The surface that this nanobody covered on its target, the neurogenic locus notch like protein from Legionellales, was mostly helical: a patch of leucine, isoleucine and tyrosine side chains, bordered by charged residues and loops. Every structure and outcome described here came from a prediction model, so the effects on binding are presumably fair guesses, but none was measured.

Target sequence: MIKKILLAVTTYLFAFSAFAASSSCPKAMPTDTLLFCNSFKVAARCYCTSSGLPAGLCQNVDEIYLRMIIIYKTLENACHSQKYTGEQDCLDNWRCYLYGGIDSQNRICSSNYTSCPKE

Starting nanobody: EVQLVESGGGVVQPGGSLRLSCAASGSISRFNNMAWYRQAPGKQRELVALIIFRGITYSADSVKGRFTISRVNAKDTVYLQMNSLRPEDTALYYCYMVDQSRRGSTEYWGQGTLVTVSS

Backbone model:
């Protein structure tokens, strides 16, 4: 069970990197724009399904985050393993989505100092 | 620097209950990942339960329905309620928290509290 889950997520991240590098999924809008939260949800779900996971496992962005943390423990480890954007963009997007605040470029996340609205 | 102190471990009979506490020396409202891990003698450390993002929780299959993770931000404390304890639950239980920042995640581990379920 654990071996199969780890293999699936490893394949997910490698397949995600291979397929997402061809720009098959939309990119999130910048973190300080009004459309960031919705566009990031769309992008995250697209990368999830493009990695080969069933669509049912990719419907909720919070569940996508949970799976990343179960496997990688930290967002940095997950973003280091994913190549759908630059590693820093991955970190900025998830941190703005999760907490809001100020990203690595000193931009104020569009959700201000709170998480993006739940789906 | 946040310090984590576990308490509530002890010796219980099979079928008994314990509540583990993890007191943080600082505010936990900013942590995005809070978890309990356990390590039995001769085994690798394993995830038991995780609470993330808006209070969404996960429990490992081996403890699902028996163990519940929760947090009380006003007390800066994370709990693990353990019910219907079994001898295989005997382990050193560790509190784990991740604090996100613009530079990266900081991982914090407690020292562990021993739970022994004697048959």
């Amino acid at each position: 069970m654990i071996k199969k889950i780890l293999l699936a997520v490893t394949t997910y991240l490698f397949a995600f990197s291979a397929f997402a590098a061809s720009s098959s999924c939309p990119k999130a809008m910048p973190t300080d724009t009004l459309l960031f939260c919705n566009s990031f949800k769309v992008a995250a779900r697209c990368y999830c399904t493009s990695s080969g996971l069933p669509a049912g496992l990719c419907q909720n962005v919070d569940e996508i985050y949970l799976r990343m943390i179960i496997i990688y423990k930290t967002l940095e480890n997950a973003c280091h393993s994913q190549k759908y954007t630059g590693e820093q963009d991955c970190l900025d997007n998830w941190r703005c989505y999760l907490y809001g605040g100020i990203d690595s470029q000193n931009r104020i996340c569009s959700s201000n100092y709170t998480s993006c609205p739940k789906e | 620097e946040v310090q984590l102190v576990e308490s509530g471990g002890g010796v219980v009979q099979p079928g008994g209950s314990l509540r583990l506490s993890c007191a943080a020396s600082g505010s936990i409202s900013r942590f995005n990942n809070m978890a309990w891990y356990r390590q039995a003698p001769g085994k690798q450390r394993e995830l038991v339960a995780l609470i993330i993002f808006r209070g969404i929780t996960y429990s490992a299959d081996s403890v699902k329905g028996r163990f519940t993770i929760s947090r009380v931000n006003a007390k800066d404390t994370v709990y693990l309620q353990m019910n219907s304890l079994r001898p295989e639950d005997t382990a050193l239980y560790y509190c784990y928290m991740v604090d996100q920042s613009r530079r990266g995640s900081t991982e914090y581990w407690g020292q562990g509290t021993l739970v022994t379920v004697s048959s």

Residues are numbered sequentially along each chain, not by an antibody scheme. Each mutant was made from the best design so far, called the parent, and compared with it.

The first mutant carried N32R and R54Y and ranked far lower than the parent. In CDR1, Asn32 had hydrogen-bonded to target Tyr99 and rested against it, while Arg54 in CDR2 had bonded to the backbone of target Cys116 and lain along Lys118. The mutant could not be placed reliably on the target, so neither edit could be singled out.

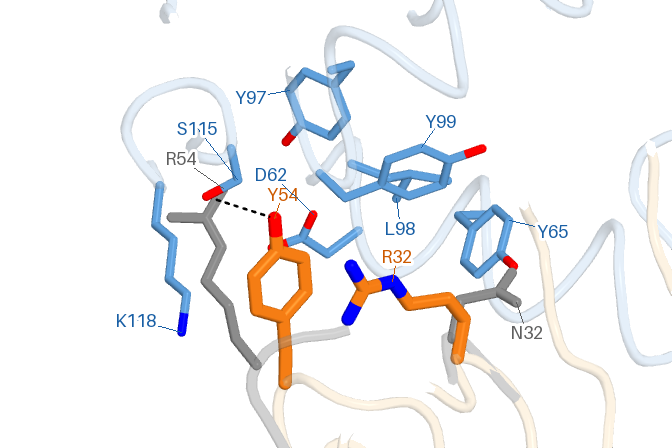
R54Y and N32R, with old side chains in gray, new ones in orange and target residues, including Asp62, Tyr99 and Lys118, in blue. Here and below, any dashes link polar atoms that lie close in one sampled model; the text follows the consensus of the predictions, so the two can differ.

With L50K, Y58R and Y96M, the design ranked far lower. Binder Leu50 and Tyr58 had together covered target Leu66, Ile69 and Ile70, whereas Tyr96 had only grazed the target. No dependable complex emerged, plausibly because charged side chains were costly to bury against this hydrophobic patch.

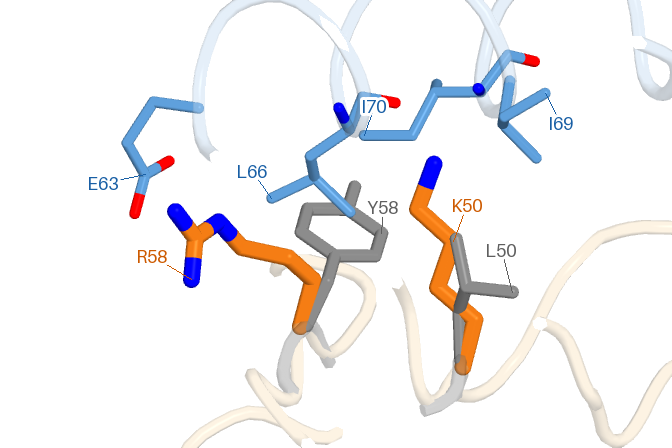
L50K and Y58R laid onto the parent's pose, beside target Leu66, Ile69 and Ile70.

F53W, S101E and G104K together left the rank about the same. The binder's ring at 53 moved from target Leu98 and Ser115 to Tyr99. Glu101 lacked the backbone hydrogen bond that serine had made to target Arg95, and Lys104 stayed as marginal as glycine had been. Binder Asn33 also lost its bond to target Lys73. The parent was retained.

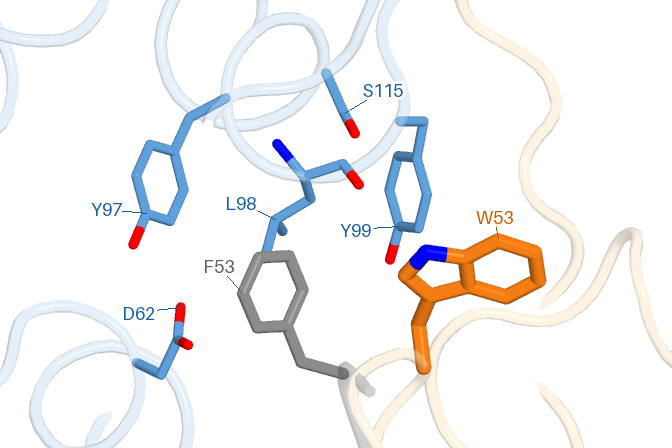
F53W near target Leu98, Tyr99 and Ser115.

The mutant with I52L, Q100E and S105P ranked far higher and became the parent. Leu52 kept isoleucine's contacts with target Tyr65 and Leu66 and also reached Ile69. In CDR3, Gln100 had simply leaned on target Leu75, but Glu100 also met Thr74, hydrogen-bonded to the backbone of Leu75 and Glu76, and bonded through its own backbone to Arg95. A carboxylate suits the exposed amide groups at the start of a helix, which may explain that fit. Binder Pro105 gave up serine's hydrogen bonds to target Glu76 and lay against Thr74 and Glu76. The gain belonged to the edits as a set.

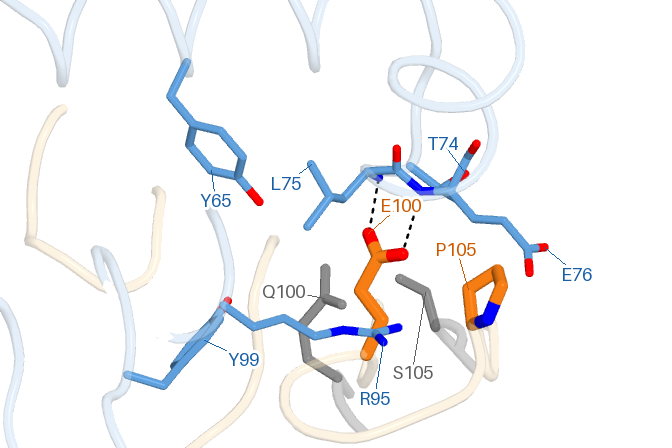
Q100E and S105P with target Thr74, Leu75, Glu76 and Arg95.

Combining N33I, L52M and R54E gave a far lower rank. Binder Asn33 had bonded to the backbone of target Lys73, Leu52 had sat on the hydrophobic patch, and Arg54 had formed a salt bridge with target Asp62. Glutamate at 54 would probably repel that aspartate, but there was no trustworthy pose in which to check this.

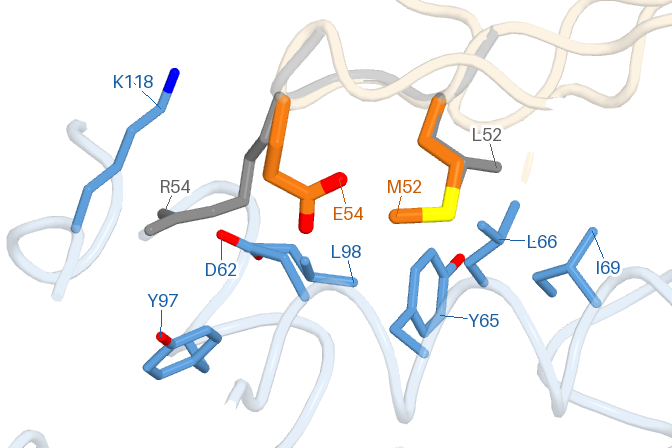
R54E and L52M laid onto the parent's pose, near target Asp62, Tyr65 and Leu66.

L52Q, E100L and S101W ranked far lower as a group. They put a polar amide where binder Leu52 had met the hydrophobic patch, removed the carboxylate at 100, and added bulk where Ser101 had touched target Tyr99. Any of these could have mattered, and the mutant's placement was uncertain.

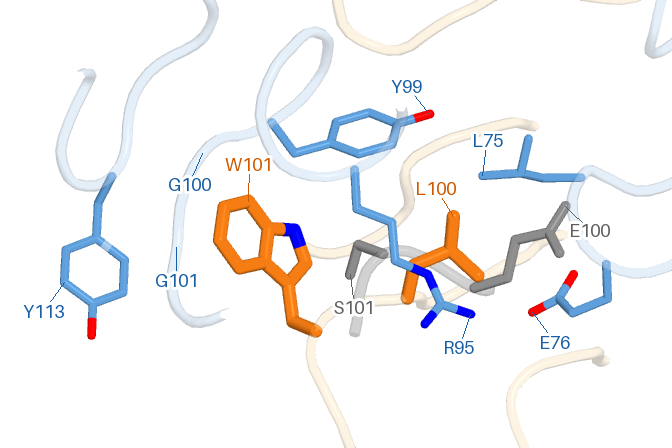
E100L and S101W among target Leu75, Glu76, Arg95 and Tyr99.

On its own, E100F ranked far lower. A phenyl ring cannot accept the hydrogen bonds that Glu100 had taken from the backbone of target Leu75 and Glu76. With no convincing complex to inspect, either the lost bonds or the ring's size could have been responsible.

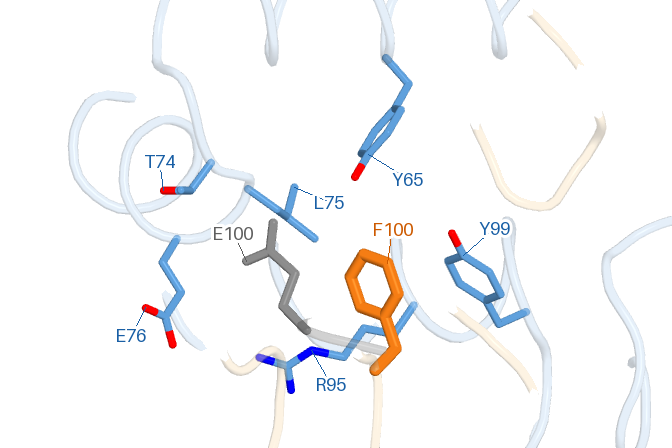
E100F beside target Thr74, Leu75 and Glu76.

The single edit E107D ranked lower. Glu107 had rested on target Thr74, while aspartate kept no lasting contact, although binder Glu100 gained a salt bridge to target Arg95. Since the charge was unchanged, reach seemed to matter at 107.

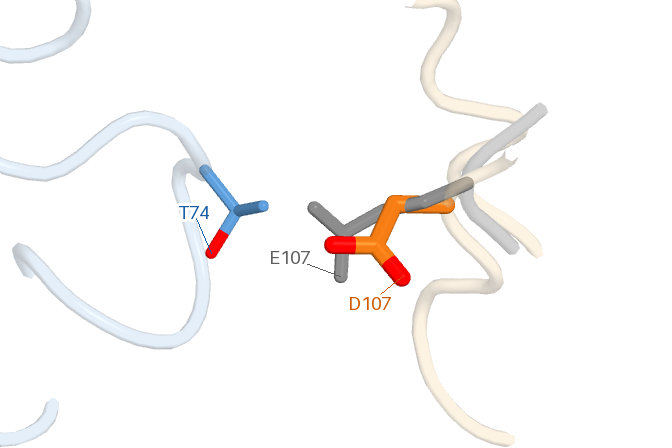
E107D and target Thr74.

P105L ranked about level with the parent and was not kept. Leucine lay against target Thr74 and Glu76 just as proline had, suggesting that the ring was not essential. Nearby, binder Glu100 traded its contact with target Thr74 and its bond to Leu75 for a salt bridge with Arg95.

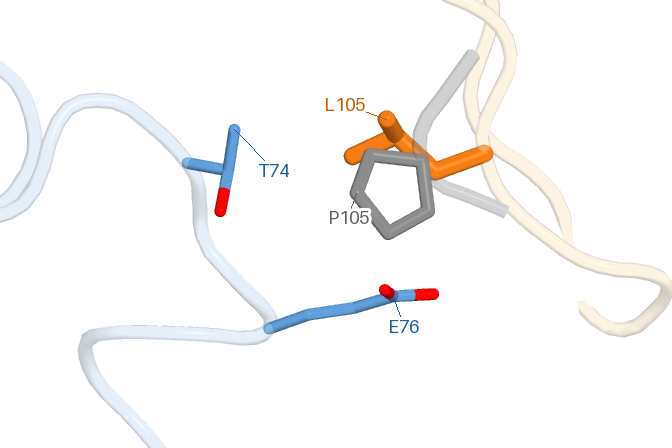
P105L beside target Thr74 and Glu76.

When E100L was made alone, the mutant ranked far lower. Its position on the target was unresolved. Leucine is close to glutamate in size but cannot bond to the backbone of target Leu75 and Glu76. Taken with E100F, this pointed to the loss of the polar, charged group more than to crowding.

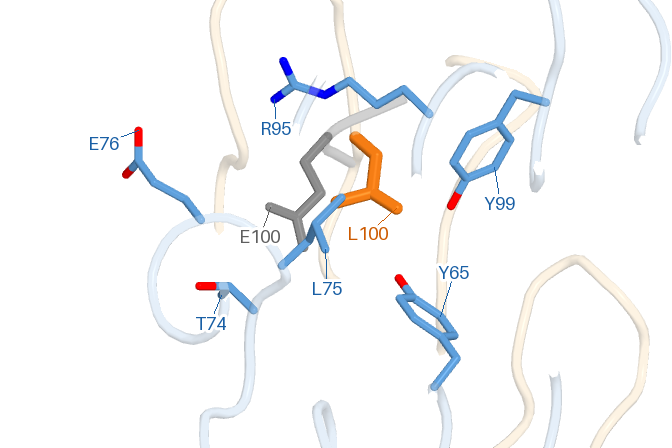
E100L laid onto the parent's pose, near target Leu75, Glu76 and Arg95.

The pair L50Y and I56N ranked lower. Tyr50 covered target Leu66 and Ile69 as leucine had, whereas Asn56 exchanged isoleucine's packing against target Asp62, Glu63 and Leu66 for a hydrogen bond to Glu63. Binder Leu52 also lost touch with target Ile69. The new bond apparently did not repay the lost packing.

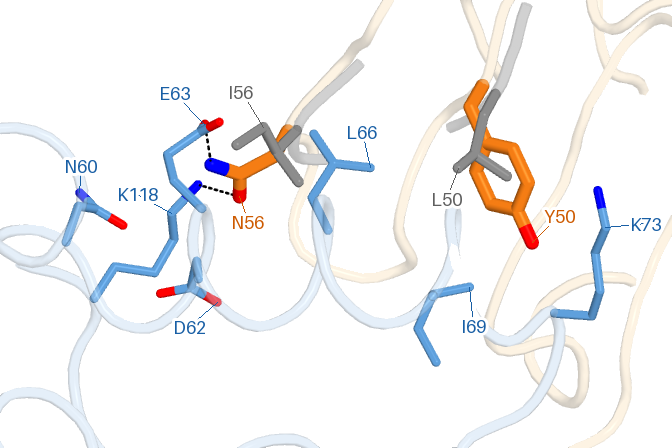
I56N and L50Y with target Asp62, Glu63, Leu66 and Ile69.

With S101E and G104S the design ranked higher, and both edits were carried forward. Glu101 stayed against target Tyr99 and added a backbone hydrogen bond to Arg95. Binder Ser104 bonded to target Glu76, which glycine had hardly reached, and CDR1 gained bonds to target Tyr65 and Tyr99. S101E had earlier been part of a neutral mutant, which hinted at a role for the serine without isolating it.

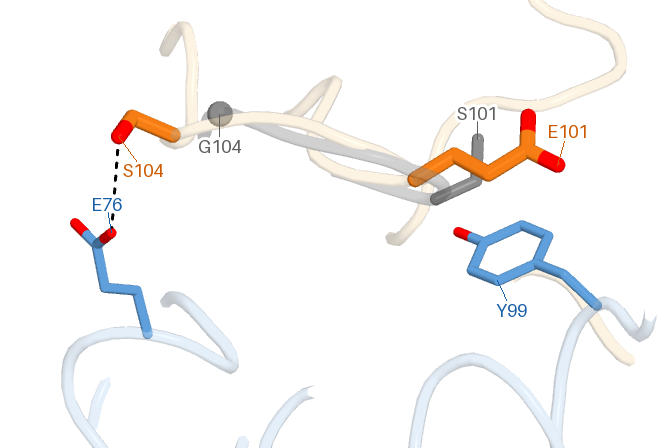
S101E and G104S near target Glu76 and Tyr99.

A mutant bearing N33D, I56N and R102H ranked far lower. The nanobody adopted a different pose, with Asp33 on target Leu34, whereas Asn33 had met target Ile69 and Lys73. Asn56 only brushed target Asp32, and His102 lost arginine's bonds to the backbone of target Gly100 and Ile102. Which edit caused the move was unclear.

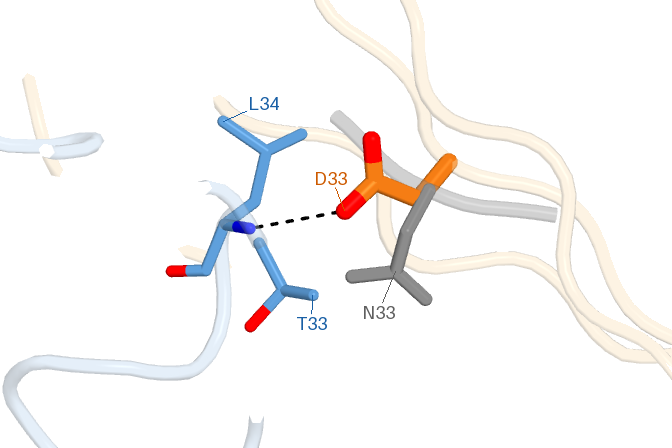
N33D with target Thr33 and Leu34, the parent laid onto the mutant's pose.

R54Q with Y58R ranked far lower. Arg54 had paired with target Asp62 and bonded to the backbone of Tyr97, Cys116 and Pro117, while binder Tyr58 had covered target Leu66 and Ile70. No reliable pose was found. Removing a charge that had a partner and adding one over hydrophobic residues may both have contributed.

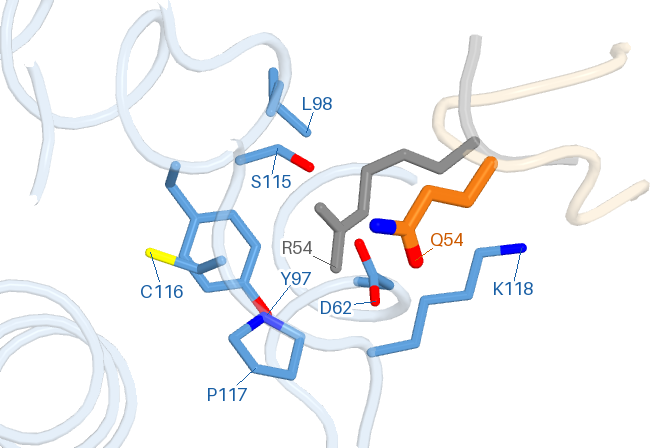
R54Q laid onto the parent's pose, among target Asp62, Tyr97, Cys116 and Lys118.

The edits L50R, F53L and E100K sent the rank far lower. Leu50 had faced target Leu66 and Ile69, and binder Phe53 had lain on target Leu98 and Tyr99. The mutant could not be positioned with confidence, but arginine seemed ill suited to the nonpolar patch, and lysine could not accept hydrogen bonds as Glu100 had.

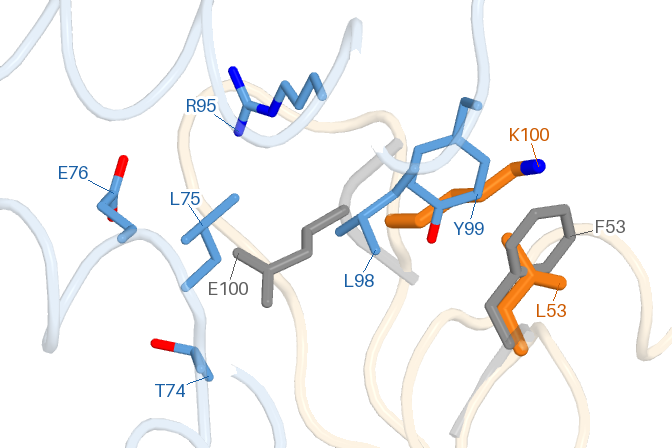
E100K and F53L laid onto the parent's pose, near target Leu75, Arg95, Leu98 and Tyr99.

Made together, L52I, E101T and S104E ranked lower. Ile52 fell short of target Ile69, as it had at the start, while Thr101 preserved glutamate's contacts. Binder Glu104 replaced serine's hydrogen bond to target Glu76 with a negative charge close to that same acid. Poorer packing and repulsion were both plausible causes.

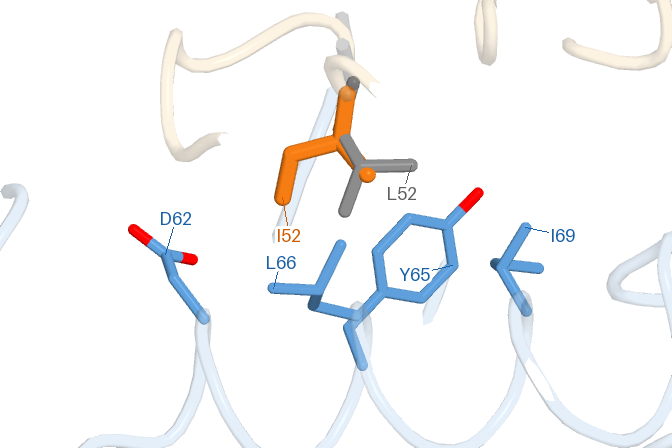
L52I beside target Tyr65, Leu66 and Ile69.

F31I alone ranked higher, and this mutant became the parent. Phe31 had scarcely met target Tyr99, whereas the smaller, branched isoleucine settled against it, perhaps because it fitted more easily beside the ring. Binder Glu100 now touched Tyr99 too. Hydrogen bonds shifted as well: binder Arg30 and Asn32 lost theirs, while Asn33 gained one to target Tyr65 and Arg54 to the backbone of target Leu98.

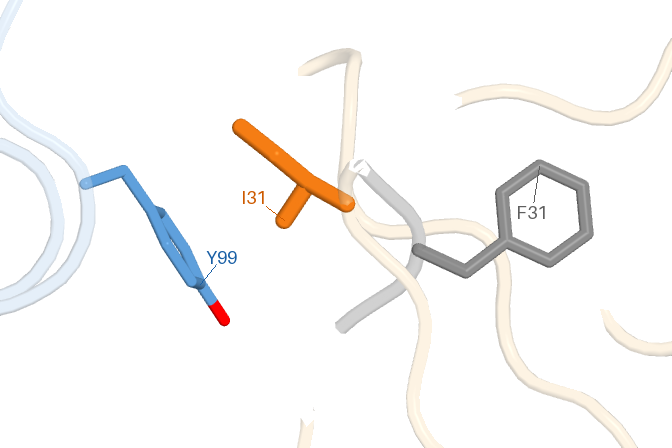
F31I and target Tyr99.

After T57S, the rank was essentially unchanged, and the parent stayed. Thr57 had only skimmed target Leu66 and serine made no persistent contact, so the missing methyl group probably had little to do at the interface.

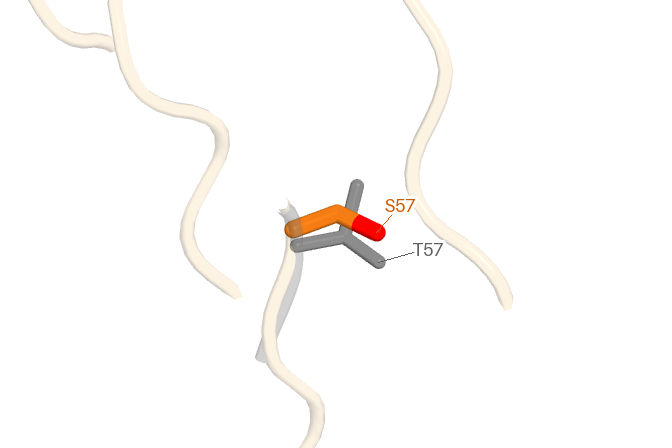
T57S, with no target residue close enough to be drawn.

I31F combined with I56V ranked lower. The restored phenylalanine again made little contact with target Tyr99, and the contacts gained elsewhere with Ile31 disappeared. Binder Val56 still touched target Asp62 and added Leu66. Given the result of F31I alone, the reversal at 31 was the likelier cause.

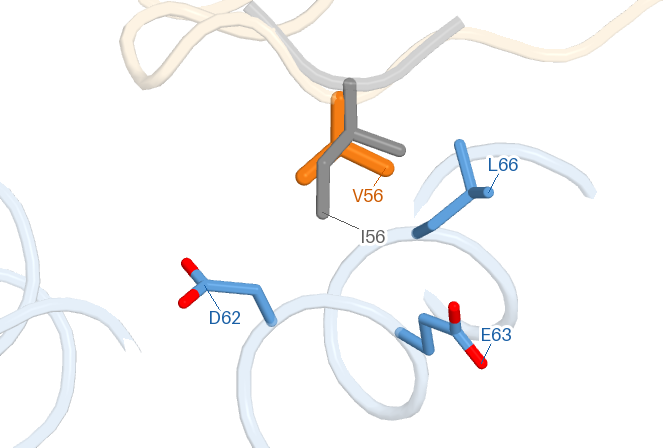
I56V near target Asp62, Glu63 and Leu66.

The best design overall was the parent that carried F31I, I52L, Q100E, S101E, G104S and S105P. It ranked far higher than the starting nanobody, and its interface was predicted with confidence.

Final nanobody: EVQLVESGGGVVQPGGSLRLSCAASGSISRINNMAWYRQAPGKQRELVALILFRGITYSADSVKGRFTISRVNAKDTVYLQMNSLRPEDTALYYCYMVDEERRSPTEYWGQGTLVTVSS

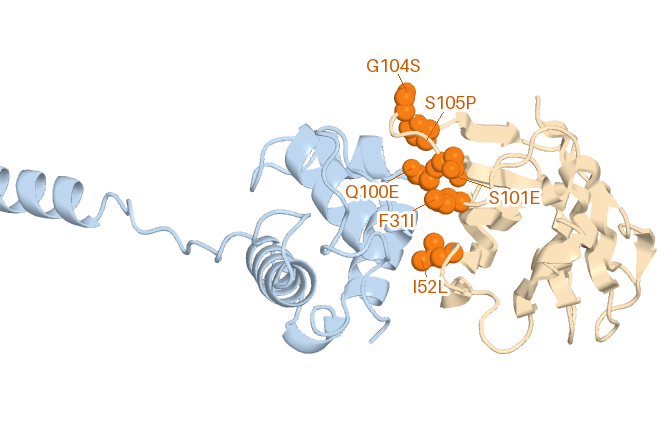
The whole final complex, with the target in pale blue, the binder in pale orange and the side chains that differ from the start as orange spheres.

The predictions favored a binder that covered target Tyr65, Leu66, Ile69 and Ile70 with nonpolar or aromatic side chains, here Leu47, Leu50, Leu52 and Tyr58, with Ile56 at the edge. Target Tyr99 was met by a compact hydrophobic residue at binder position 31 and an aromatic ring at 53.

Around this core, they favored polar groups with specific partners. The clearest case was binder Glu100 at the backbone of target Leu75, and the full length of Glu107 was preferred beside target Thr74. Binder Arg54 linked target Asp62 to the loop around Cys116, though it was only ever edited alongside other residues. Binder Arg103, never edited, paired with target Asp92 in the final model. Glu101 and Ser104 were favored as a pair in the binder, and position 105 accepted proline or leucine.

The changes to avoid, by the same predictions, were a hydrophobic residue at 100, a shorter acid at 107 and phenylalanine at 31. On the weaker evidence of combined edits, so were positive charges at 50 or 58, polar amides at 52 or 56, replacement of Asn33 or Arg54, and an acid at binder position 104 next to target Glu76.